Side-chain requirements of a minibinder against a phage head-tail adaptor

The target is a phage head-tail adaptor from Cellulosilyticum, or possibly one domain of it. Its site consists mainly of strands and adjoining loops, which mix hydrophobic with polar and charged side chains. All structures and binding outcomes described here are computational estimates, and none has been measured.

The target sequence is MRYIKFTLEQLVRVQDALGQWKESWEPIQDISVATSSKLYSTVTDDAVYRKYAPTGITMFKGFEKRGTYRILNNDITYEVQSFNTDSRITQLLLKEVVMSE

The starting minibinder is HNMTEAEKAALRARLEKEFDRLMGIAQRGPIANYERKDESKSPAQIRVLDRLYDILMQLLALQ

Predicted structure:
């Protein structure tokens, strides 16, 4: 089990000096997330080459239902695809962000 | 507070093994369907998540 610290960031809209709305990632706080080493496969139409779909759990409960989030550290960035805060512990569905795309 | 380092390490190992097992079970549930607001977690899934919480609290206490 790996319980690893990440920076939690929320996507926000900010208005620039020209009055145009832009999206920006705002650091909220550090959270610890236990990510799974086990495979959650997503099987689509035609492929055996499907990658693992990482999941996590965390004690952080401050996710807003309509908010868009990511978690990151020096090694990896995950988009938070979904979160469920209905239990004492929060379940996360994650997607790794690939830097070279 | 009076546990030896060996006793702490043994307990930690047991808790981590149980955590990995339960995490595998929790991942097979409908974790990704947070958009279905008309469906609650099953009692079995709730028990798994509650146990995961308890294990995390114990592991943090053993740091």
């Amino acid at each position: 089990m790996r319980y690893i610290k990440f920076t939690l960031e929320q996507l926000v809209r900010v208005q620039d000096a020209l009055g145009q709305w832009k999206e920006s990632w705002e650091p909220i706080q550090d959270i610890s997330v236990a990510t799974s080493s086990k495979l959650y496969s997503t099987v689509t139409d035609d492929a055996v080459y499907r990658k693992y779909a990482p999941t996590g759990i965390t004690m952080f409960k401050g996710f807003e239902k309509r908010g868009t989030y990511r978690i990151l550290n020096n090694d990896i960035t995950y988009e938070v695809q979904s979160f469920n805060t209905d239990s004492r512990i929060t379940q996360l569905l994650l997607k790794e962000v690939v830097m070279s795309e | 507070h009076n546990m030896t380092e060996a006793e702490k390490a043994a307990l930690r190992a047991r808790l981590e093994k149980e955590f990995d097992r339960l995490m595998g079970i929790a991942q097979r549930g409908p974790i990704a369907n947070y958009e279905r607001k008309d469906e609650s977690k099953s009692p079995a899934q709730i028990r798994v998540l509650d146990r995961l919480y308890d294990i995390l609290m114990q592991l943090l206490a053993l740091q």

The 63-residue binder meets the site with two helices joined by a loop. Each design mutates the reference, meaning the best binder so far, and is compared with it.

Tyr53Glu + Leu56His decreases predicted affinity, and no reliable pose emerges. In the second helix, Tyr53 lay against target Arg88 and Ile89, and Leu56 against target Tyr3, Ile57, Met59 and Ile89. Polar replacements probably suit this largely hydrophobic patch poorly.

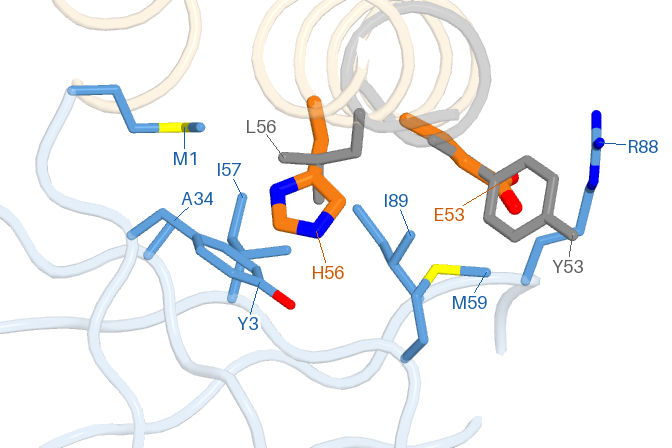
Tyr53Glu + Leu56His near target Tyr3, Ile57, Met59, Arg88 and Ile89, with old side chains gray, new ones orange and target residues blue. The close-ups each come from a single predicted structure, whose polar contacts are dashed; a bond that most other predictions lack is treated as absent in the text.

Gly29Leu + Met57Glu is expected to enhance affinity and becomes the reference. In the first helix, Leu29 grazes target Gln91, where glycine made no steady contact. In the second, Glu57 trades methionine's packing on target Met59 for marginal contact with Met59 and Arg88. Its negative charge may complement the arginine, but these light contacts do not establish which mutation helps.

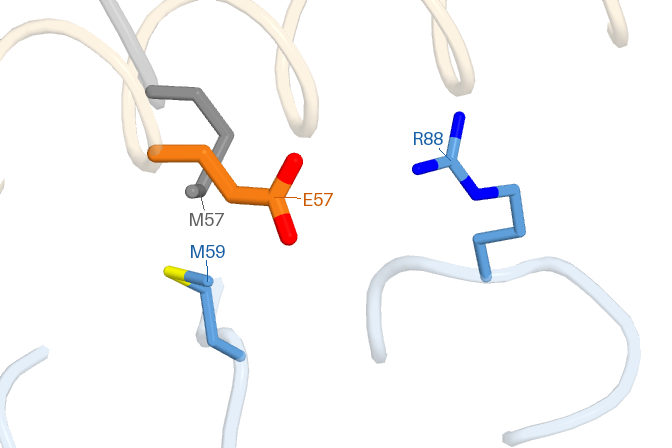
Met57Glu beside target Met59 and Arg88.

With Phe19Met + Lys41Gln, predicted affinity decreases sharply. Met19, in the first helix, keeps phenylalanine's contacts with target Met1 and Ala34 and adds Ile57. Gln41, in the loop, retains the hydrogen bond to target Gln91 and reaches Asp86. These local contacts do not explain the decline, although the pose shifts and binder Ile31 leaves target Leu93.

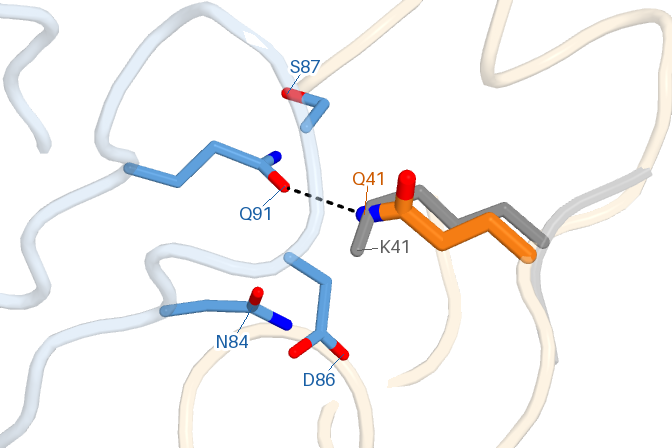
Lys41Gln among target Asn84, Asp86, Ser87 and Gln91.

Gln27Asn + Asp54Phe is expected to reduce affinity greatly. In the first helix, Gln27 rested on target Ser36, whereas Asn27 hydrogen-bonds to Ser36 and Thr55. In the second, Phe54 forfeits aspartate's salt bridge to target Arg88 and finds no steady partner. That loss may outweigh the new bonds, though the pose also moves.

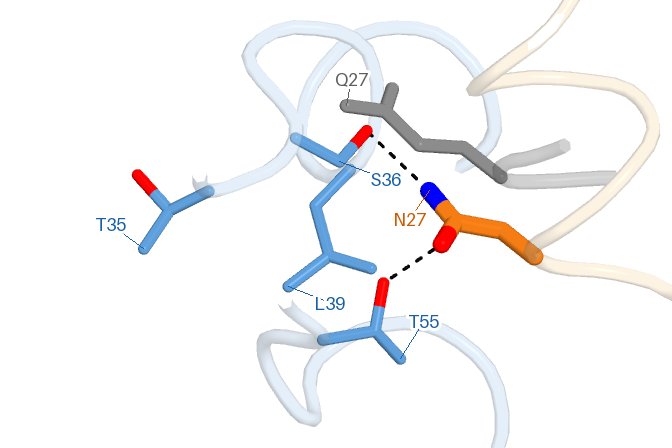
Gln27Asn near target Ser36 and Thr55.

Asp20Tyr + Leu49Thr brings a large decrease in predicted affinity and leaves the pose uncertain. Asp20, in the first helix, hydrogen-bonded to the backbone of target Met1, while Leu49, in the second, covered target Ser87, Ile89 and Gln91. Tyrosine may be too bulky for the former role, or threonine too short and polar for the latter.

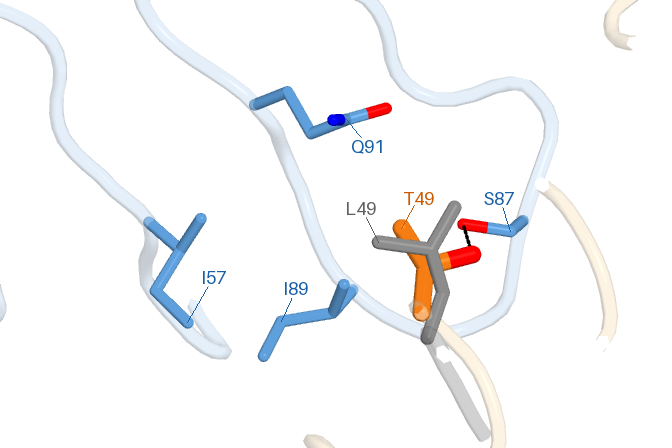
Leu49Thr facing target Ser87, Ile89 and Gln91.

Leu29Met + Tyr34Leu + Leu56Val is expected to reduce affinity severely, with no dependable pose. Leu29 only brushed target Gln91, but Tyr34, late in the first helix, lay against target Thr55 and Gln91, and Leu56 against target Tyr3 and Met59. Shrinking these latter two side chains plausibly leaves gaps in the interface.

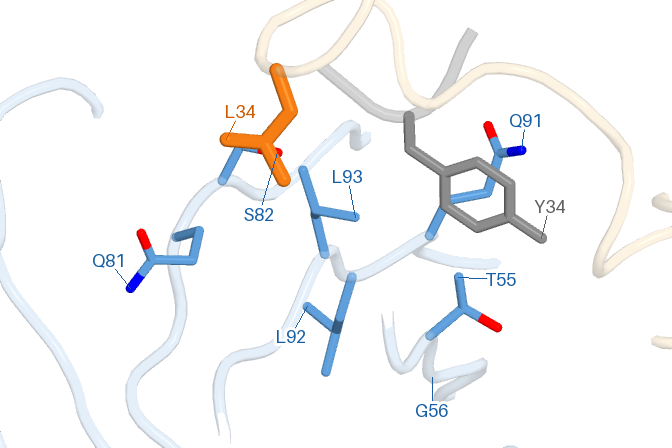
Tyr34Leu near target Thr55, Ser82 and Gln91, with the variant laid onto the reference pose.

Under Leu11Arg + Leu29Gly + Glu57Met, predicted affinity decreases. Position 11, in the first helix, has no steady target contact with either side chain. The other mutations restore the starting residues, so Gly29 loses touch with target Gln91 and Met57 again rests on target Met59. This fits a benefit from Leu29 or Glu57, without separating them or excluding an effect of Arg11.

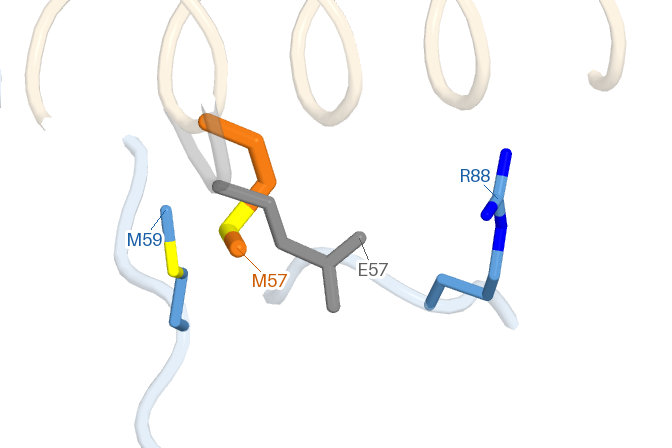
Glu57Met beside target Met59 and Arg88.

For Asp54Gln + Leu56Phe, predicted affinity decreases steeply and the binder cannot be placed with confidence. Neutral glutamine cannot reproduce the salt bridge to target Arg88, and phenylalanine may crowd the space leucine occupied against target Tyr3 and Met59. Either could be responsible.

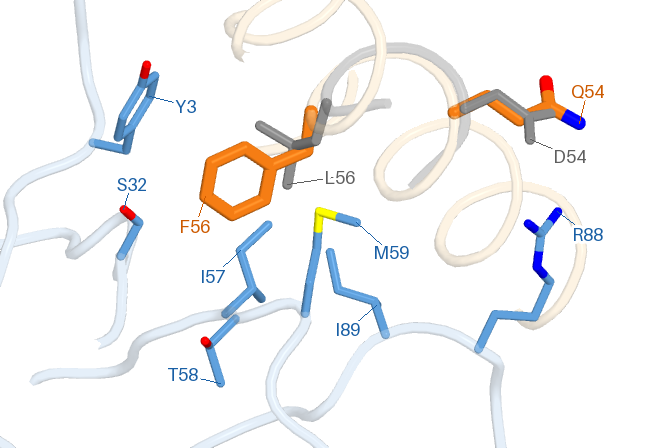
Asp54Gln + Leu56Phe near target Tyr3, Met59 and Arg88.

Lys37His + Leu52Asp is expected to reduce affinity markedly and yields no trustworthy pose. Lys37, in the loop, lay against target Asp86, and histidine largely removes its complementary charge. Leu52, in the second helix, only skimmed target Ile89, but aspartate in such a hydrophobic position could disturb the interface or the binder's own fold.

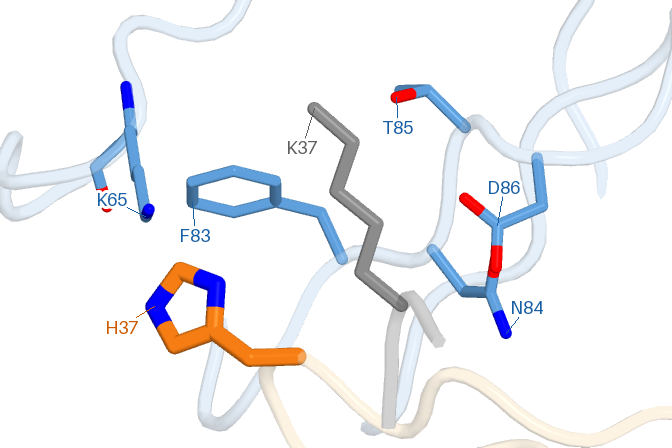
Lys37His near target Asn84 and Asp86, with the variant laid onto the reference pose.

Lys41Tyr causes a large decrease in predicted affinity. Tyrosine keeps lysine's hydrogen bond to target Gln91, adds one to Asn84 and lies against Asn84, Asp86 and Ser87. However, the pose shifts and binder Asp20 loses its hold on target Met1. Richer local contact apparently comes at a cost to the overall fit.

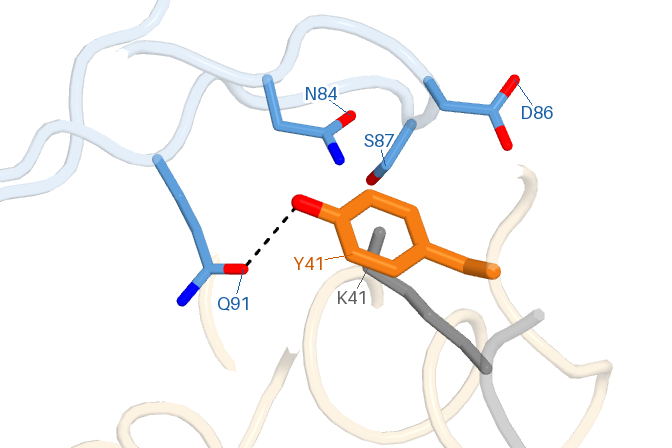
Lys41Tyr among target Asn84, Asp86, Ser87 and Gln91.

Pro30Met + Ile31Val + Lys41Tyr is expected to enhance affinity greatly and becomes the reference. Pro30, in the first helix, had no steady contact, whereas Met30 spreads across target Ser82, Phe83, Gln91, Leu92 and Leu93. Val31 sits more lightly on target Leu93 than isoleucine did, and Tyr41 rests on target Asn84 while keeping the bond to Gln91.

The pose shifts, and the backbone of binder Ala26 now bonds to target Gln91. Since Lys41Tyr alone was unfavorable, the gain requires one or both of the other mutations. Methionine is the likelier contributor, as its flexible hydrophobic chain can fit the strand surface and removing proline may relax the helix, but it is not tested alone.

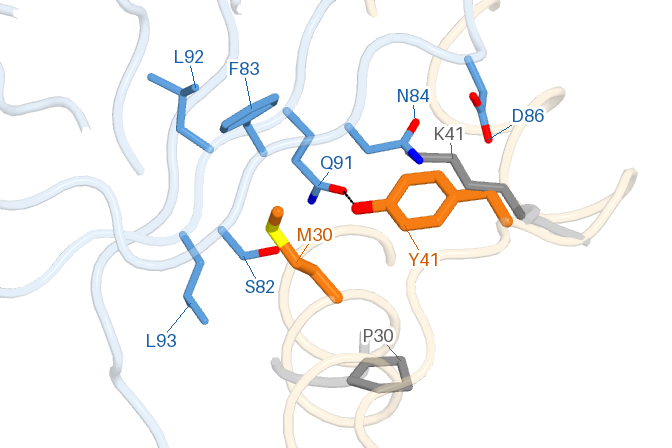
Pro30Met and Lys41Tyr near target Ser82, Phe83, Asn84, Gln91 and Leu93, with the old binder laid onto the new pose.

With Leu29Gly, predicted affinity increases, and this design becomes the reference. Neither residue steadily touches the target in the present pose, so contacts do not explain the gain. Glycine may let the backbone accommodate neighboring Met30.

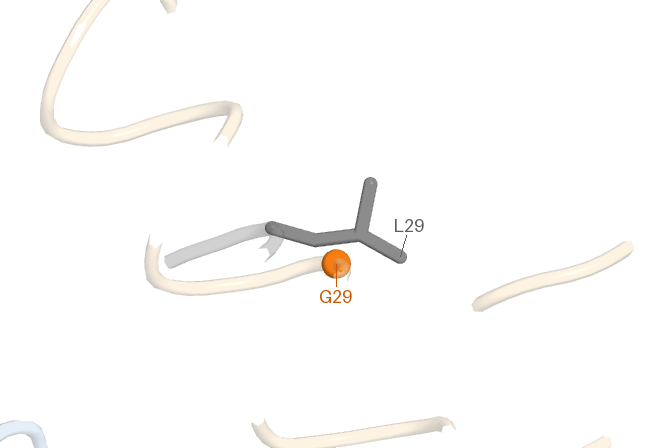
Leu29Gly, with no target residue close enough to be drawn.

Gln27His leaves predicted affinity essentially unchanged, and the reference stands. Histidine gives up glutamine's hydrogen bond to the backbone of target Ala53, stays against Thr55 and adds contact with Tyr40. Ring packing may compensate for the lost bond.

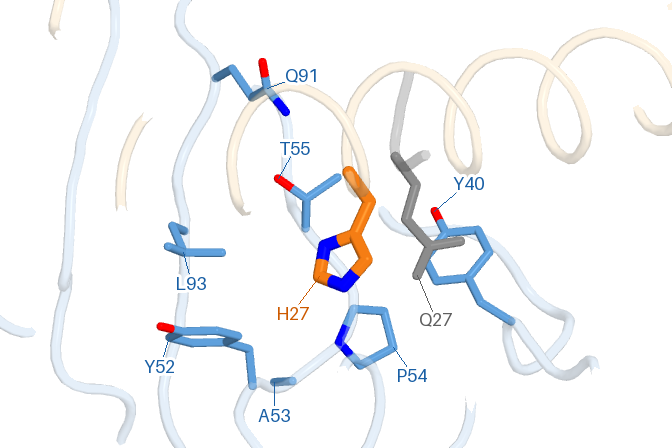
Gln27His near target Tyr40, Ala53 and Thr55.

Tyr41Asn + Leu60Val is expected to reduce affinity substantially. Asn41 makes only glancing contact with target Asn84, Asp86 and Gln91, losing tyrosine's packing and hydrogen bond. Val60, near the end of the second helix, still meets target Tyr3 as leucine did, which makes the loop mutation the likelier cause.

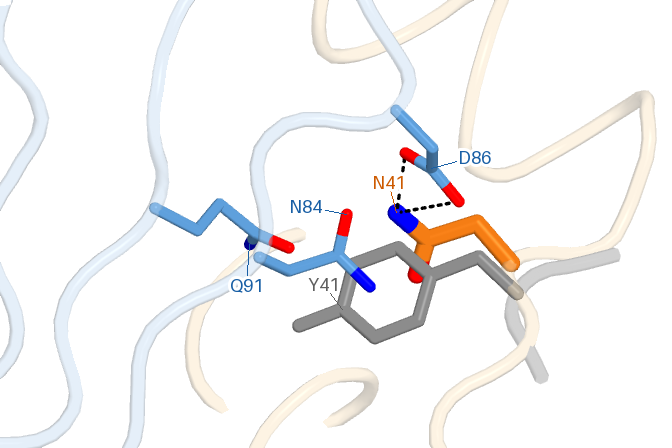
Tyr41Asn near target Asn84, Asp86 and Gln91.

On introducing Leu60Tyr, predicted affinity decreases. Leucine rested on target Tyr3, but tyrosine finds no steady contact. Binder Leu56 also leaves target Tyr3, and binder Glu16 releases target Met1. The larger ring seems to fit this end of the site poorly.

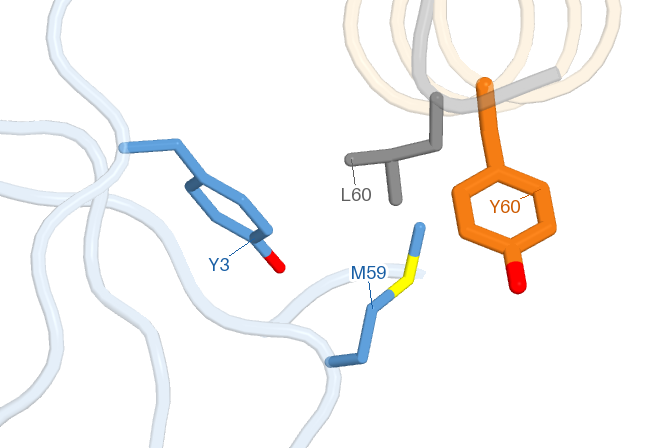
Leu60Tyr beside target Tyr3 and Met59.

Gln27His + Val31Leu + Arg36Ala has little effect on predicted affinity and is not retained. His27 exchanges the bond to target Ala53 for one to Thr55 and lies against Tyr40 and Pro54. Leu31 meets target Leu93 more fully than valine did, while position 36, at the end of the first helix, has no steady contact before or after. These positions appear tolerant.

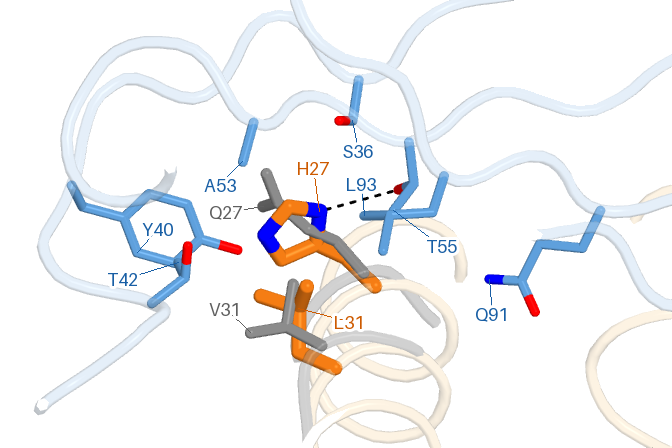
Gln27His and Val31Leu near target Tyr40, Ala53, Thr55 and Leu93.

Glu35Arg + Tyr41Asn produces a large decrease in predicted affinity. Glu35, in the first helix, formed a salt bridge with target Arg50, whereas Arg35 presents a like charge and makes no steady contact. Asn41 bonds to target Asn84 but loses Gln91, and binder Ile46 leaves target Asp86 and Ser87. Both Asn41 designs fare poorly, which suggests that this pose needs tyrosine's reach, though neither isolates it.

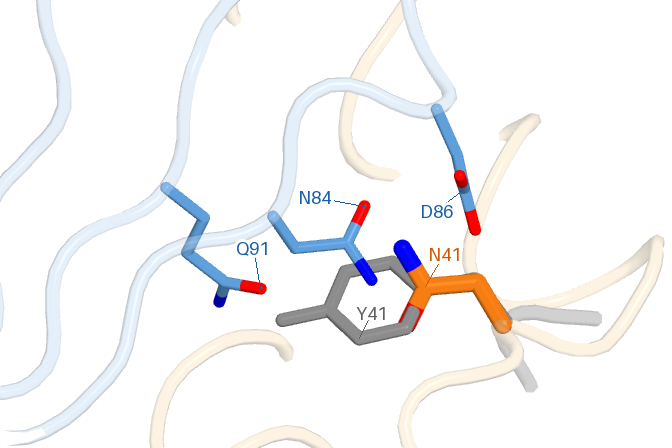
Tyr41Asn beside target Asn84, Asp86 and Gln91.

Val31Ile + Glu39Gly is expected to leave affinity much the same and is not carried forward. Ile31 rests on target Tyr40 in place of valine's faint contacts with Ala53 and Leu93. In the loop, position 39 only skirts target Asn84 and Asp86 with either residue, so the glutamate probably contributes little.

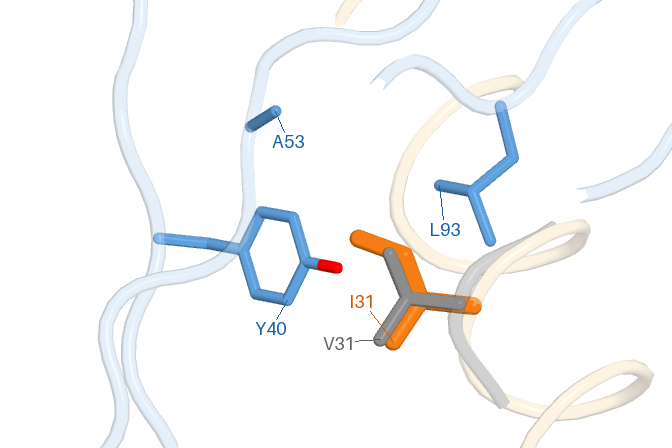
Val31Ile near target Tyr40, Ala53 and Leu93.

With Glu57Gln + Leu59Tyr, predicted affinity holds about level and the reference is kept. Gln57 sits more fully against target Met59 than glutamate did, and Tyr59, in the second helix, takes over leucine's contact with target Met1. A negative charge at 57 therefore seems dispensable in this pose.

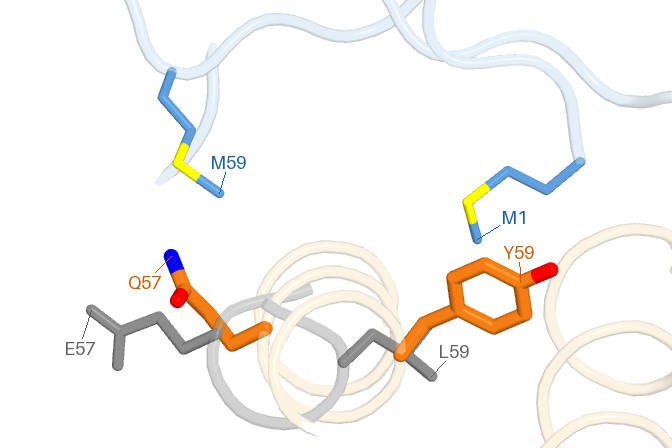
Glu57Gln + Leu59Tyr beside target Met1 and Met59.

The best design overall is the reference produced by Leu29Gly, which differs from the start by Pro30Met + Ile31Val + Lys41Tyr + Met57Glu. Its predicted affinity is far higher, and its interface is modelled with confidence.

Its sequence is HNMTEAEKAALRARLEKEFDRLMGIAQRGMVANYERKDESYSPAQIRVLDRLYDILEQLLALQ

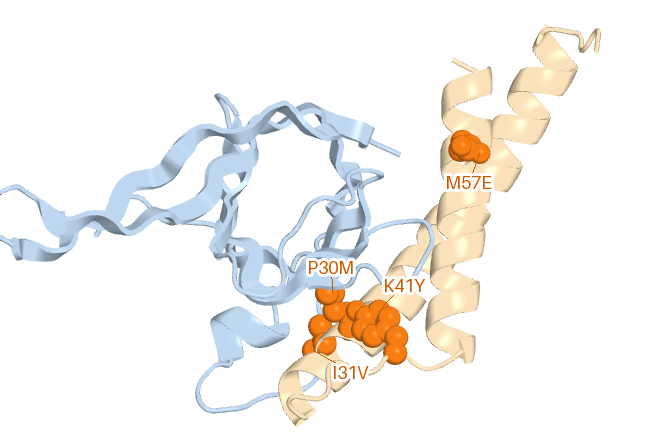
The final complex, with the target pale blue, the binder pale orange and side chains that differ from the start as orange spheres.

The predictions favor hydrophobic coverage of two target regions. Over the strands bearing target Phe83, Gln91 and Leu93, the binder places a flexible Met30 and an aromatic Tyr34, with Gly29 preferred to leucine alongside. Binder Tyr41 reaches target Asn84 and Gln91, but is favored only in the pose that accompanies Met30 and Val31. Across target Met1, Tyr3, Ile57, Met59 and Ile89, the favored binder residues are Phe19, Tyr53 and leucines at 49, 56 and 60. Acidic side chains complete the modelled interface, with binder Asp50 and Asp54 meeting target Arg88 and binder Glu35 meeting target Arg50.

Binder positions 27, 31, 36, 39, 57 and 59 appear to allow some variation. The predictions disfavor polar replacements in the second helix's hydrophobic face, resizing Leu56, tyrosine at 60, shortening Tyr34 or Tyr41, and removing the negative charge at 35 or 54, although most of these inferences rest on combined mutations.